The target is a WYL domain-containing protein from Cohnella.

Target sequence: MSIDKYIGRTVVIVYEDRKGQLTQRTILIRQVAAGTILAYDIARQQPRRFRTERVLAFQPVAGHAS

Starting minibinder sequence: NDVSVDEFVAAVRAGRFSNGAAKRKLRRAERALGGERKLTRFIEREGREALRRARKKLPPSASKRELAWEGLIAFLLALARFLAAQ

All structures and outcomes described here are computed predictions, and none has been measured in an experiment.

## Candidate 1: A21F

The starting binder is our first template, the design a candidate is built on and compared with. Its Ala21, in helix 2, rests against target Leu56. What does the replacement A21F do?

Prediction: Binding is about the same, and the template keeps alanine. The ring reaches target Glu53 and Arg54 as well as Leu56, but the added contact brings no evident benefit.

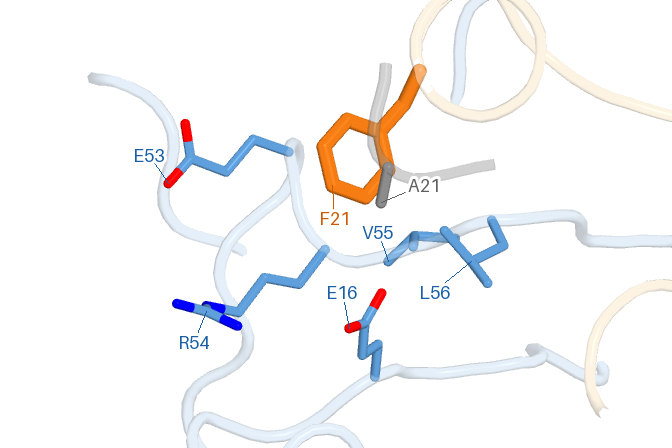
A21F, with the old side chain in gray, the new one in orange, and target residues including Glu53, Arg54 and Leu56 in blue. Throughout, dashed lines are the polar contacts of just the one model drawn; the discussion ignores those that don't recur across predictions.

## Candidate 2: L76G

Binder Leu76, in helix 4, touches target Val14. What happens when L76G removes its side chain?

Prediction: Binding is expected to weaken, so leucine stays. Gly76 cannot be placed reliably in the modelled complex. Lost hydrophobic contact and a less stable helix are both plausible causes.

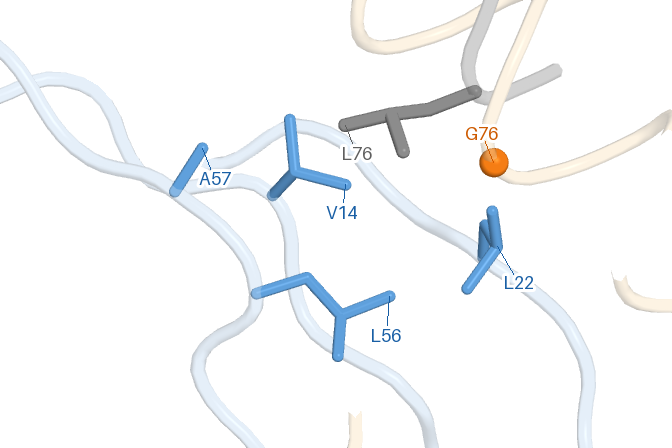
L76G beside target Val14, Leu22, Leu56 and Ala57.

## Candidate 3: N19T

Asn19, in a binder loop, hydrogen-bonds to the backbone of target Val55 and pairs its own backbone with that of Leu56. How does N19T fare?

Prediction: This replacement is predicted to strengthen binding greatly and enters the template. Thr19 keeps those bonds, adds one to the Leu56 backbone, and nestles against target Val55, Leu56 and Phe58. Threonine probably suits the site because it offers a hydroxyl to the exposed backbone and a methyl to the nonpolar neighbours. Elsewhere, binder Phe17 gains contact with target Phe58 and Gln59, while binder Leu76 and Ala80 ease away from target Val14 and Leu22, respectively.

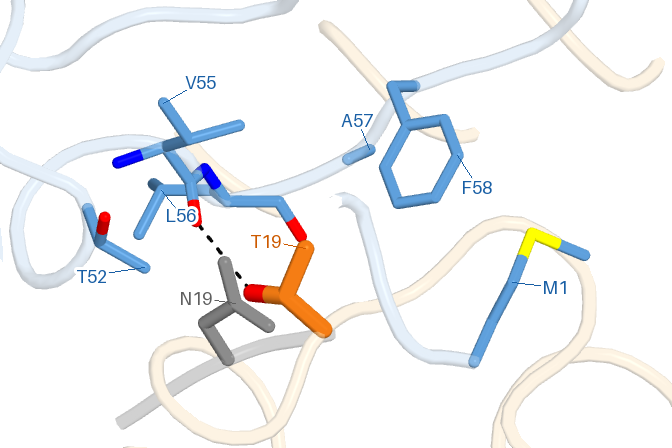
N19T with target Val55, Leu56, Ala57 and Phe58.

## Candidate 4: L76K

Binder Leu76 now only grazes target Val14, Leu22, Leu56 and Ala57. What does L76K do by bringing a charge here?

Prediction: The candidate is computed to bind more weakly and is set aside. Lys76 lies against target Leu56, but its charge is probably ill suited to these nonpolar surroundings.

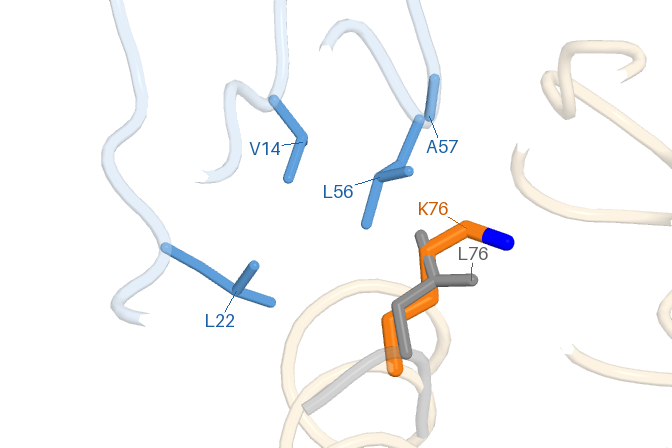
L76K near target Val14, Leu22, Leu56 and Ala57.

## Candidate 5: W69Y

Trp69, in binder helix 4, covers target Val12, Val14, Ala57, Phe58 and Gln59 and hydrogen-bonds to Gln24. How does a different aromatic ring, W69Y, compare?

Prediction: Tyrosine is predicted to weaken binding, so tryptophan remains. Tyr69 bonds to the backbone of target Val12 and still touches Val12, Phe58 and Gln59, but loses Val14, Ala57 and the Gln24 bond. The smaller ring apparently spans too little of the patch.

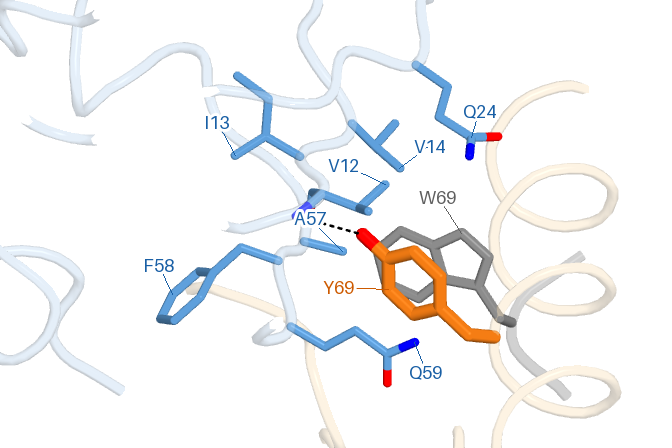
W69Y with target Val12, Val14, Gln24, Ala57, Phe58 and Gln59.

## Candidate 6: E66D

Binder Glu66, in helix 4, has no lasting contact with the target. What follows from shortening it with E66D?

Prediction: Modelled binding hardly moves, and the template stands. Asp66 finds no steady partner either, and keeping the same charge probably leaves the target little to sense.

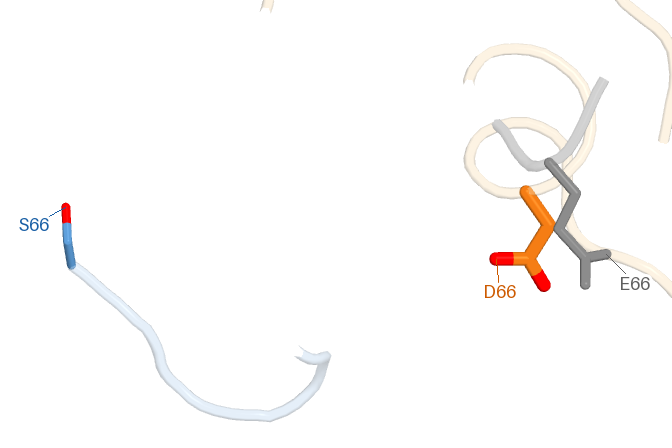
E66D with target Ser66.

## Candidate 7: L76I

Binder Leu76 still brushes target Val14, Leu22, Leu56 and Ala57. What if L76I changes its shape while keeping its size?

Prediction: Weaker binding is expected, and leucine is retained. Ile76 leans on target Leu56, so the contacts do not explain the loss. Branching close to the backbone may fit this helix less well.

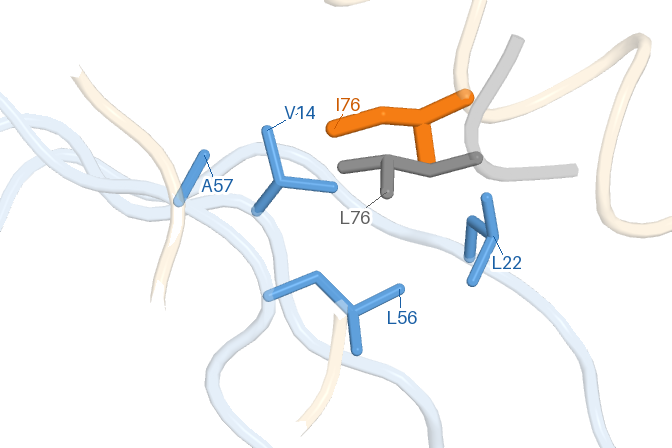
L76I alongside target Val14, Leu22, Leu56 and Ala57.

## Candidate 8: L77K

Next along helix 4, binder Leu77 makes only glancing contact with target Leu22. What is the effect of L77K?

Prediction: Lysine is predicted to strengthen binding by a large margin, giving a new template. Lys77 settles against target Leu22, and binder Ile73 gains contact with target Gln24. Lysine's flexible carbon chain may cover the leucine while its charge stays in water, though such modest contact changes explain the gain only in part.

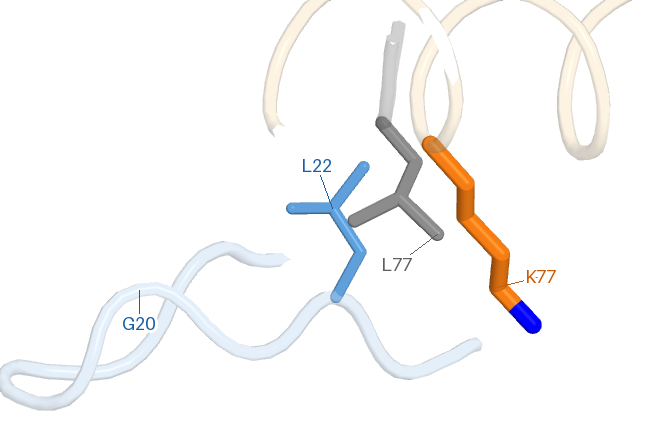
L77K with target Gly20 and Leu22.

## Candidate 9: F17G

Binder Phe17, in a loop, forms a backbone-to-backbone hydrogen bond with target Phe58 and touches Gln59. What happens when F17G takes away the ring?

Prediction: Computed binding is essentially unchanged, and Phe17 stays. Gly17 loses the Gln59 contact but keeps the bond, suggesting that the backbone is what counts here.

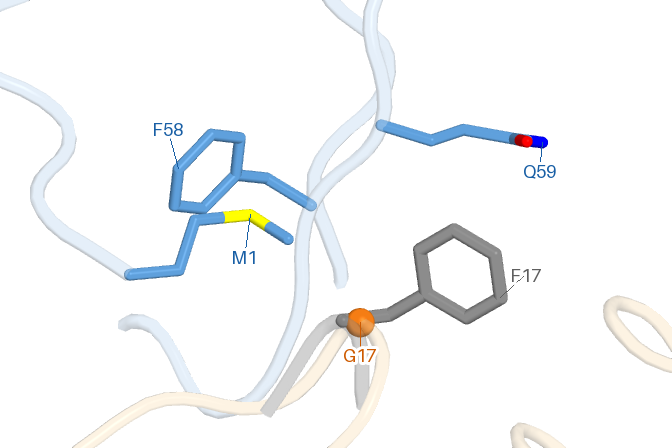
F17G beside target Met1, Phe58 and Gln59.

## Candidate 10: L76F

Binder Leu76 remains in faint contact with target Val14, Leu22, Leu56 and Ala57. How does the aromatic replacement L76F perform?

Prediction: The candidate is expected to bind about as well as the template and is not adopted. Phe76 meets target Leu56, and binder Arg65 picks up target His64. Considering all the variants here, the position seems to prefer a large nonpolar side chain that does not branch next to the backbone.

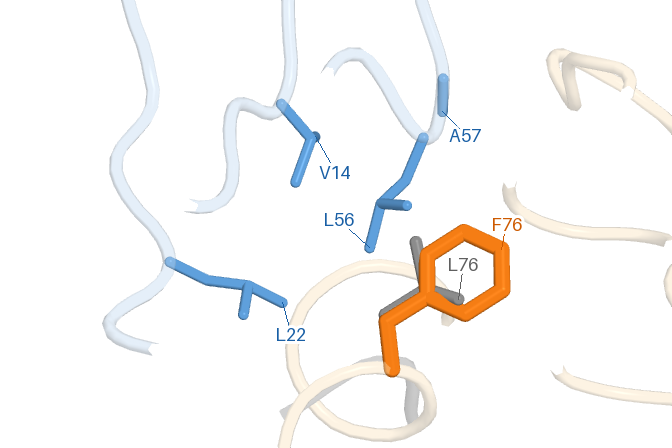
L76F with target Val14, Leu22, Leu56 and Ala57.

## Candidate 11: F17M

Binder Phe17 has its backbone bond to target Phe58 and its contact with Gln59. What does a flexible side chain, F17M, make of this spot?

Prediction: No appreciable change in binding is computed, and the template is kept. Like glycine, Met17 holds the bond and gives up the Gln59 contact, which again looks dispensable.

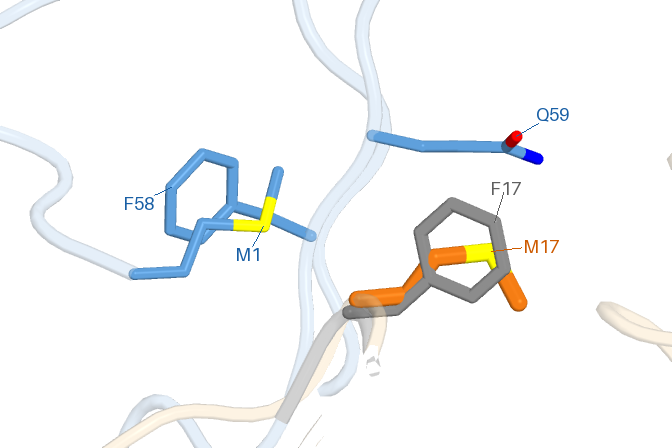
F17M near target Met1, Phe58 and Gln59.

## Candidate 12: W69Q

Binder Trp69 spans target Val12, Val14, Ala57, Phe58 and Gln59 while bonding to Gln24. What comes of trading its rings for an amide in W69Q?

Prediction: The trade is predicted to weaken binding sharply and is dropped. Gln69 touches only target Gln59, and binder Arg65 loses its hydrogen bond to that residue. Binder Ala80 gains target Leu22, which apparently cannot make up for uncovering the hydrophobic patch.

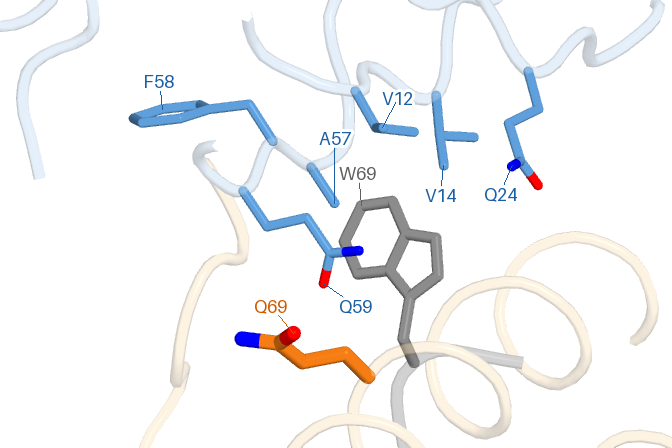
W69Q with target Val12, Val14, Gln24, Ala57, Phe58 and Gln59.

## Candidate 13: S18I

Ser18, in the binder loop, skims target Met1, Leu56 and Ala57. What does the bulkier, nonpolar S18I do?

Prediction: Expected binding stays level, and serine remains. Ile18 touches the same residues just as lightly, so it probably buries little extra surface. Binder Trp69 gains packing against target Gln24, with no clear effect.

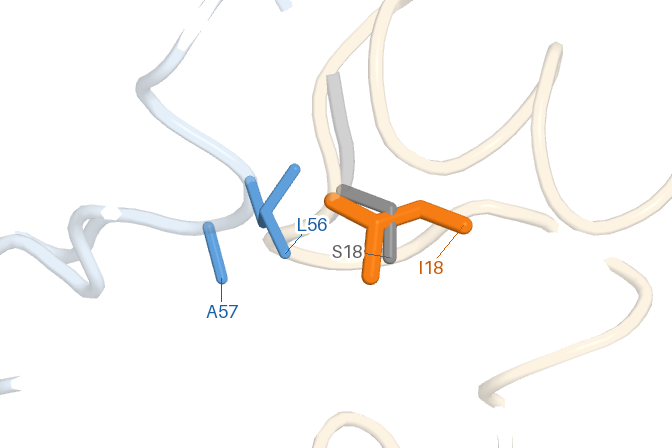
S18I beside target Leu56 and Ala57.

## Candidate 14: F17Y

Binder Phe17 lies against target Gln59 and pairs with the backbone of Phe58. What if F17Y adds a hydroxyl to its ring?

Prediction: The two designs are modelled as binding about equally, so Phe17 is retained. Tyr17 keeps both interactions, and its hydroxyl appears to find no target partner.

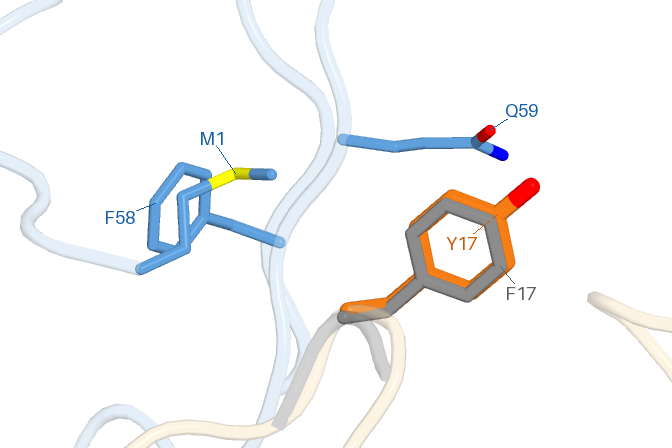
F17Y with target Met1, Phe58 and Gln59.

## Candidate 15: W69H

Binder Trp69 bonds to target Gln24 and lies across Val12, Val14, Ala57, Phe58 and Gln59. How does another nitrogen-bearing ring, W69H, behave?

Prediction: Much weaker binding is expected, and tryptophan stays. His69 touches and hydrogen-bonds to target Gln59 alone. As with glutamine, binder Arg65 loses its Gln59 bond and binder Ala80 gains target Leu22. This small, polar ring probably cannot supply the nonpolar area the site needs.

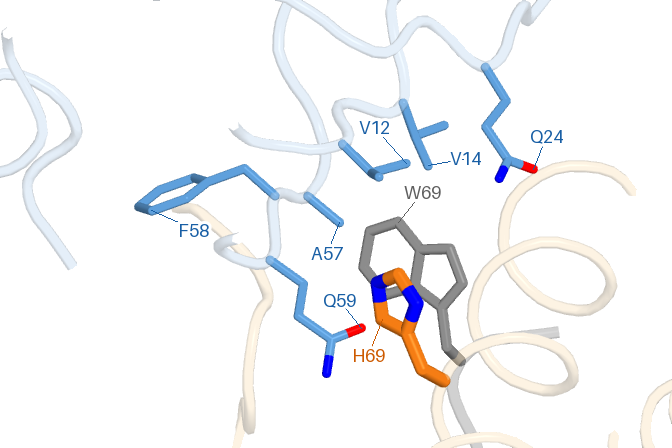
W69H near target Val12, Val14, Gln24, Ala57, Phe58 and Gln59.

## Candidate 16: K77Y

Binder Lys77 rests on target Leu22. What happens with the aromatic replacement K77Y?

Prediction: Tyrosine is predicted to weaken binding greatly, so the template keeps lysine. Tyr77 still touches Leu22 and adds a hydrogen bond to its backbone, so the contacts do not account for the result. Since leucine also trails lysine here, charge or flexibility may matter.

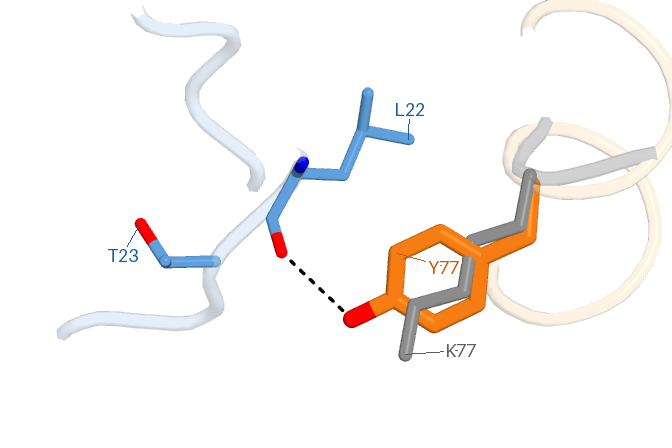
K77Y with target Leu22 and Thr23.

## Candidate 17: L72K

Binder Leu72, in helix 4, only just reaches target Ala57. How does L72K fare?

Prediction: Computed binding weakens, and leucine is kept. Lys72 presses on target Ala57, and binder Leu76 on target Leu56. However, binder Phe17 and Thr19 lose their backbone pairing with target Phe58 and Leu56, and Phe17 leaves Gln59. Leu72 may therefore help hold the loop in position.

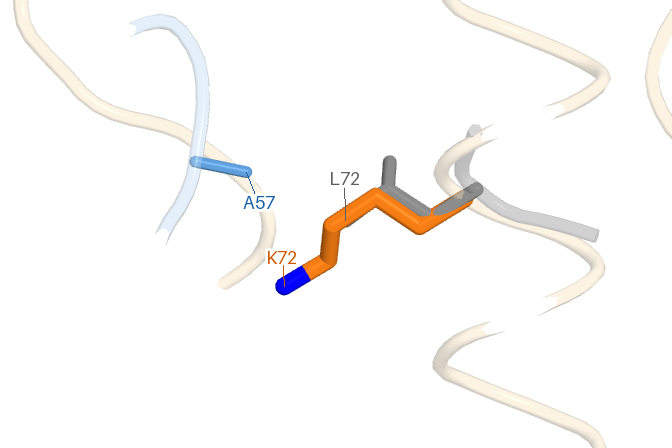
L72K beside target Ala57.

## Candidate 18: I73V

Binder Ile73, in helix 4, contacts target Val14 and Gln24. What does trimming one carbon with I73V do?

Prediction: The replacement is predicted to strengthen binding and is carried forward. Val73 keeps target Gln24 and releases Val14, while binder Glu70 gains a hydrogen bond to Gln24. The smaller side chain may leave room for that bond to form.

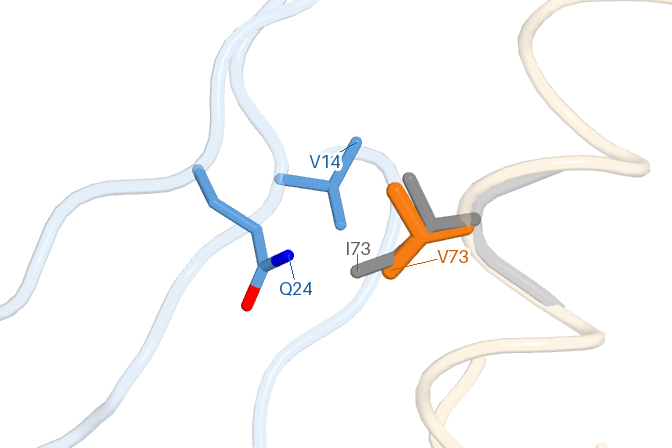
I73V with target Val14 and Gln24.

## What the predictions favor

The best design overall is N19T+I73V+L77K, predicted to bind far more strongly than the start, with a confidently modelled interface.

Final sequence: NDVSVDEFVAAVRAGRFSTGAAKRKLRRAERALGGERKLTRFIEREGREALRRARKKLPPSASKRELAWEGLVAFLKALARFLAAQ

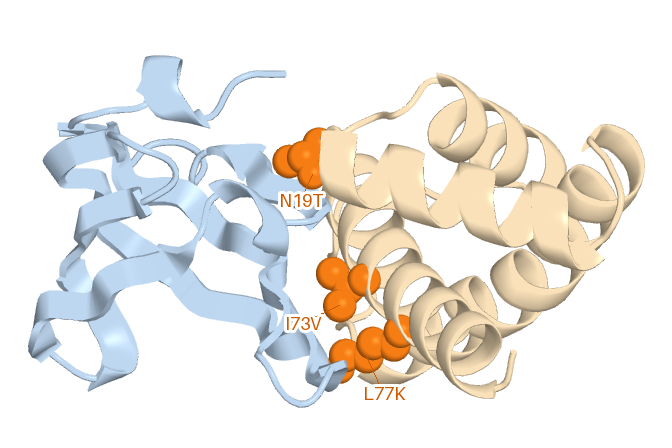
The whole final complex, with the target in pale blue, the binder in pale orange and the side chains of N19T+I73V+L77K as orange spheres.

The predictions favor a binder that pairs a loop with the target's exposed backbone from Val55 to Phe58 and lays a helix over the neighbouring strands. In the loop, binder position 19 does better with threonine, which combines hydrogen bonding with nonpolar contact, while position 17 seems to work through its backbone. On the helix, Trp69 covers target Val12, Val14, Ala57 and Phe58, and every smaller side chain tried there weakens predicted binding.

Around these anchors, the favored binder has Lys77 against target Leu22 and a compact Val73 beside target Gln24. Binder Glu70 and Arg65 hydrogen-bond to target Gln24 and Gln59, binder Lys25 forms a salt bridge with target Glu16, and binder Ala22 touches target Leu56, although no candidate replaces those binder residues.

The predictions argue against leucine or tyrosine at binder position 77, lysine at 72, and glycine, lysine or isoleucine at 76, so even residues that scarcely meet the target can matter. The replacements tried at 17, 18, 21 and 66 make little difference.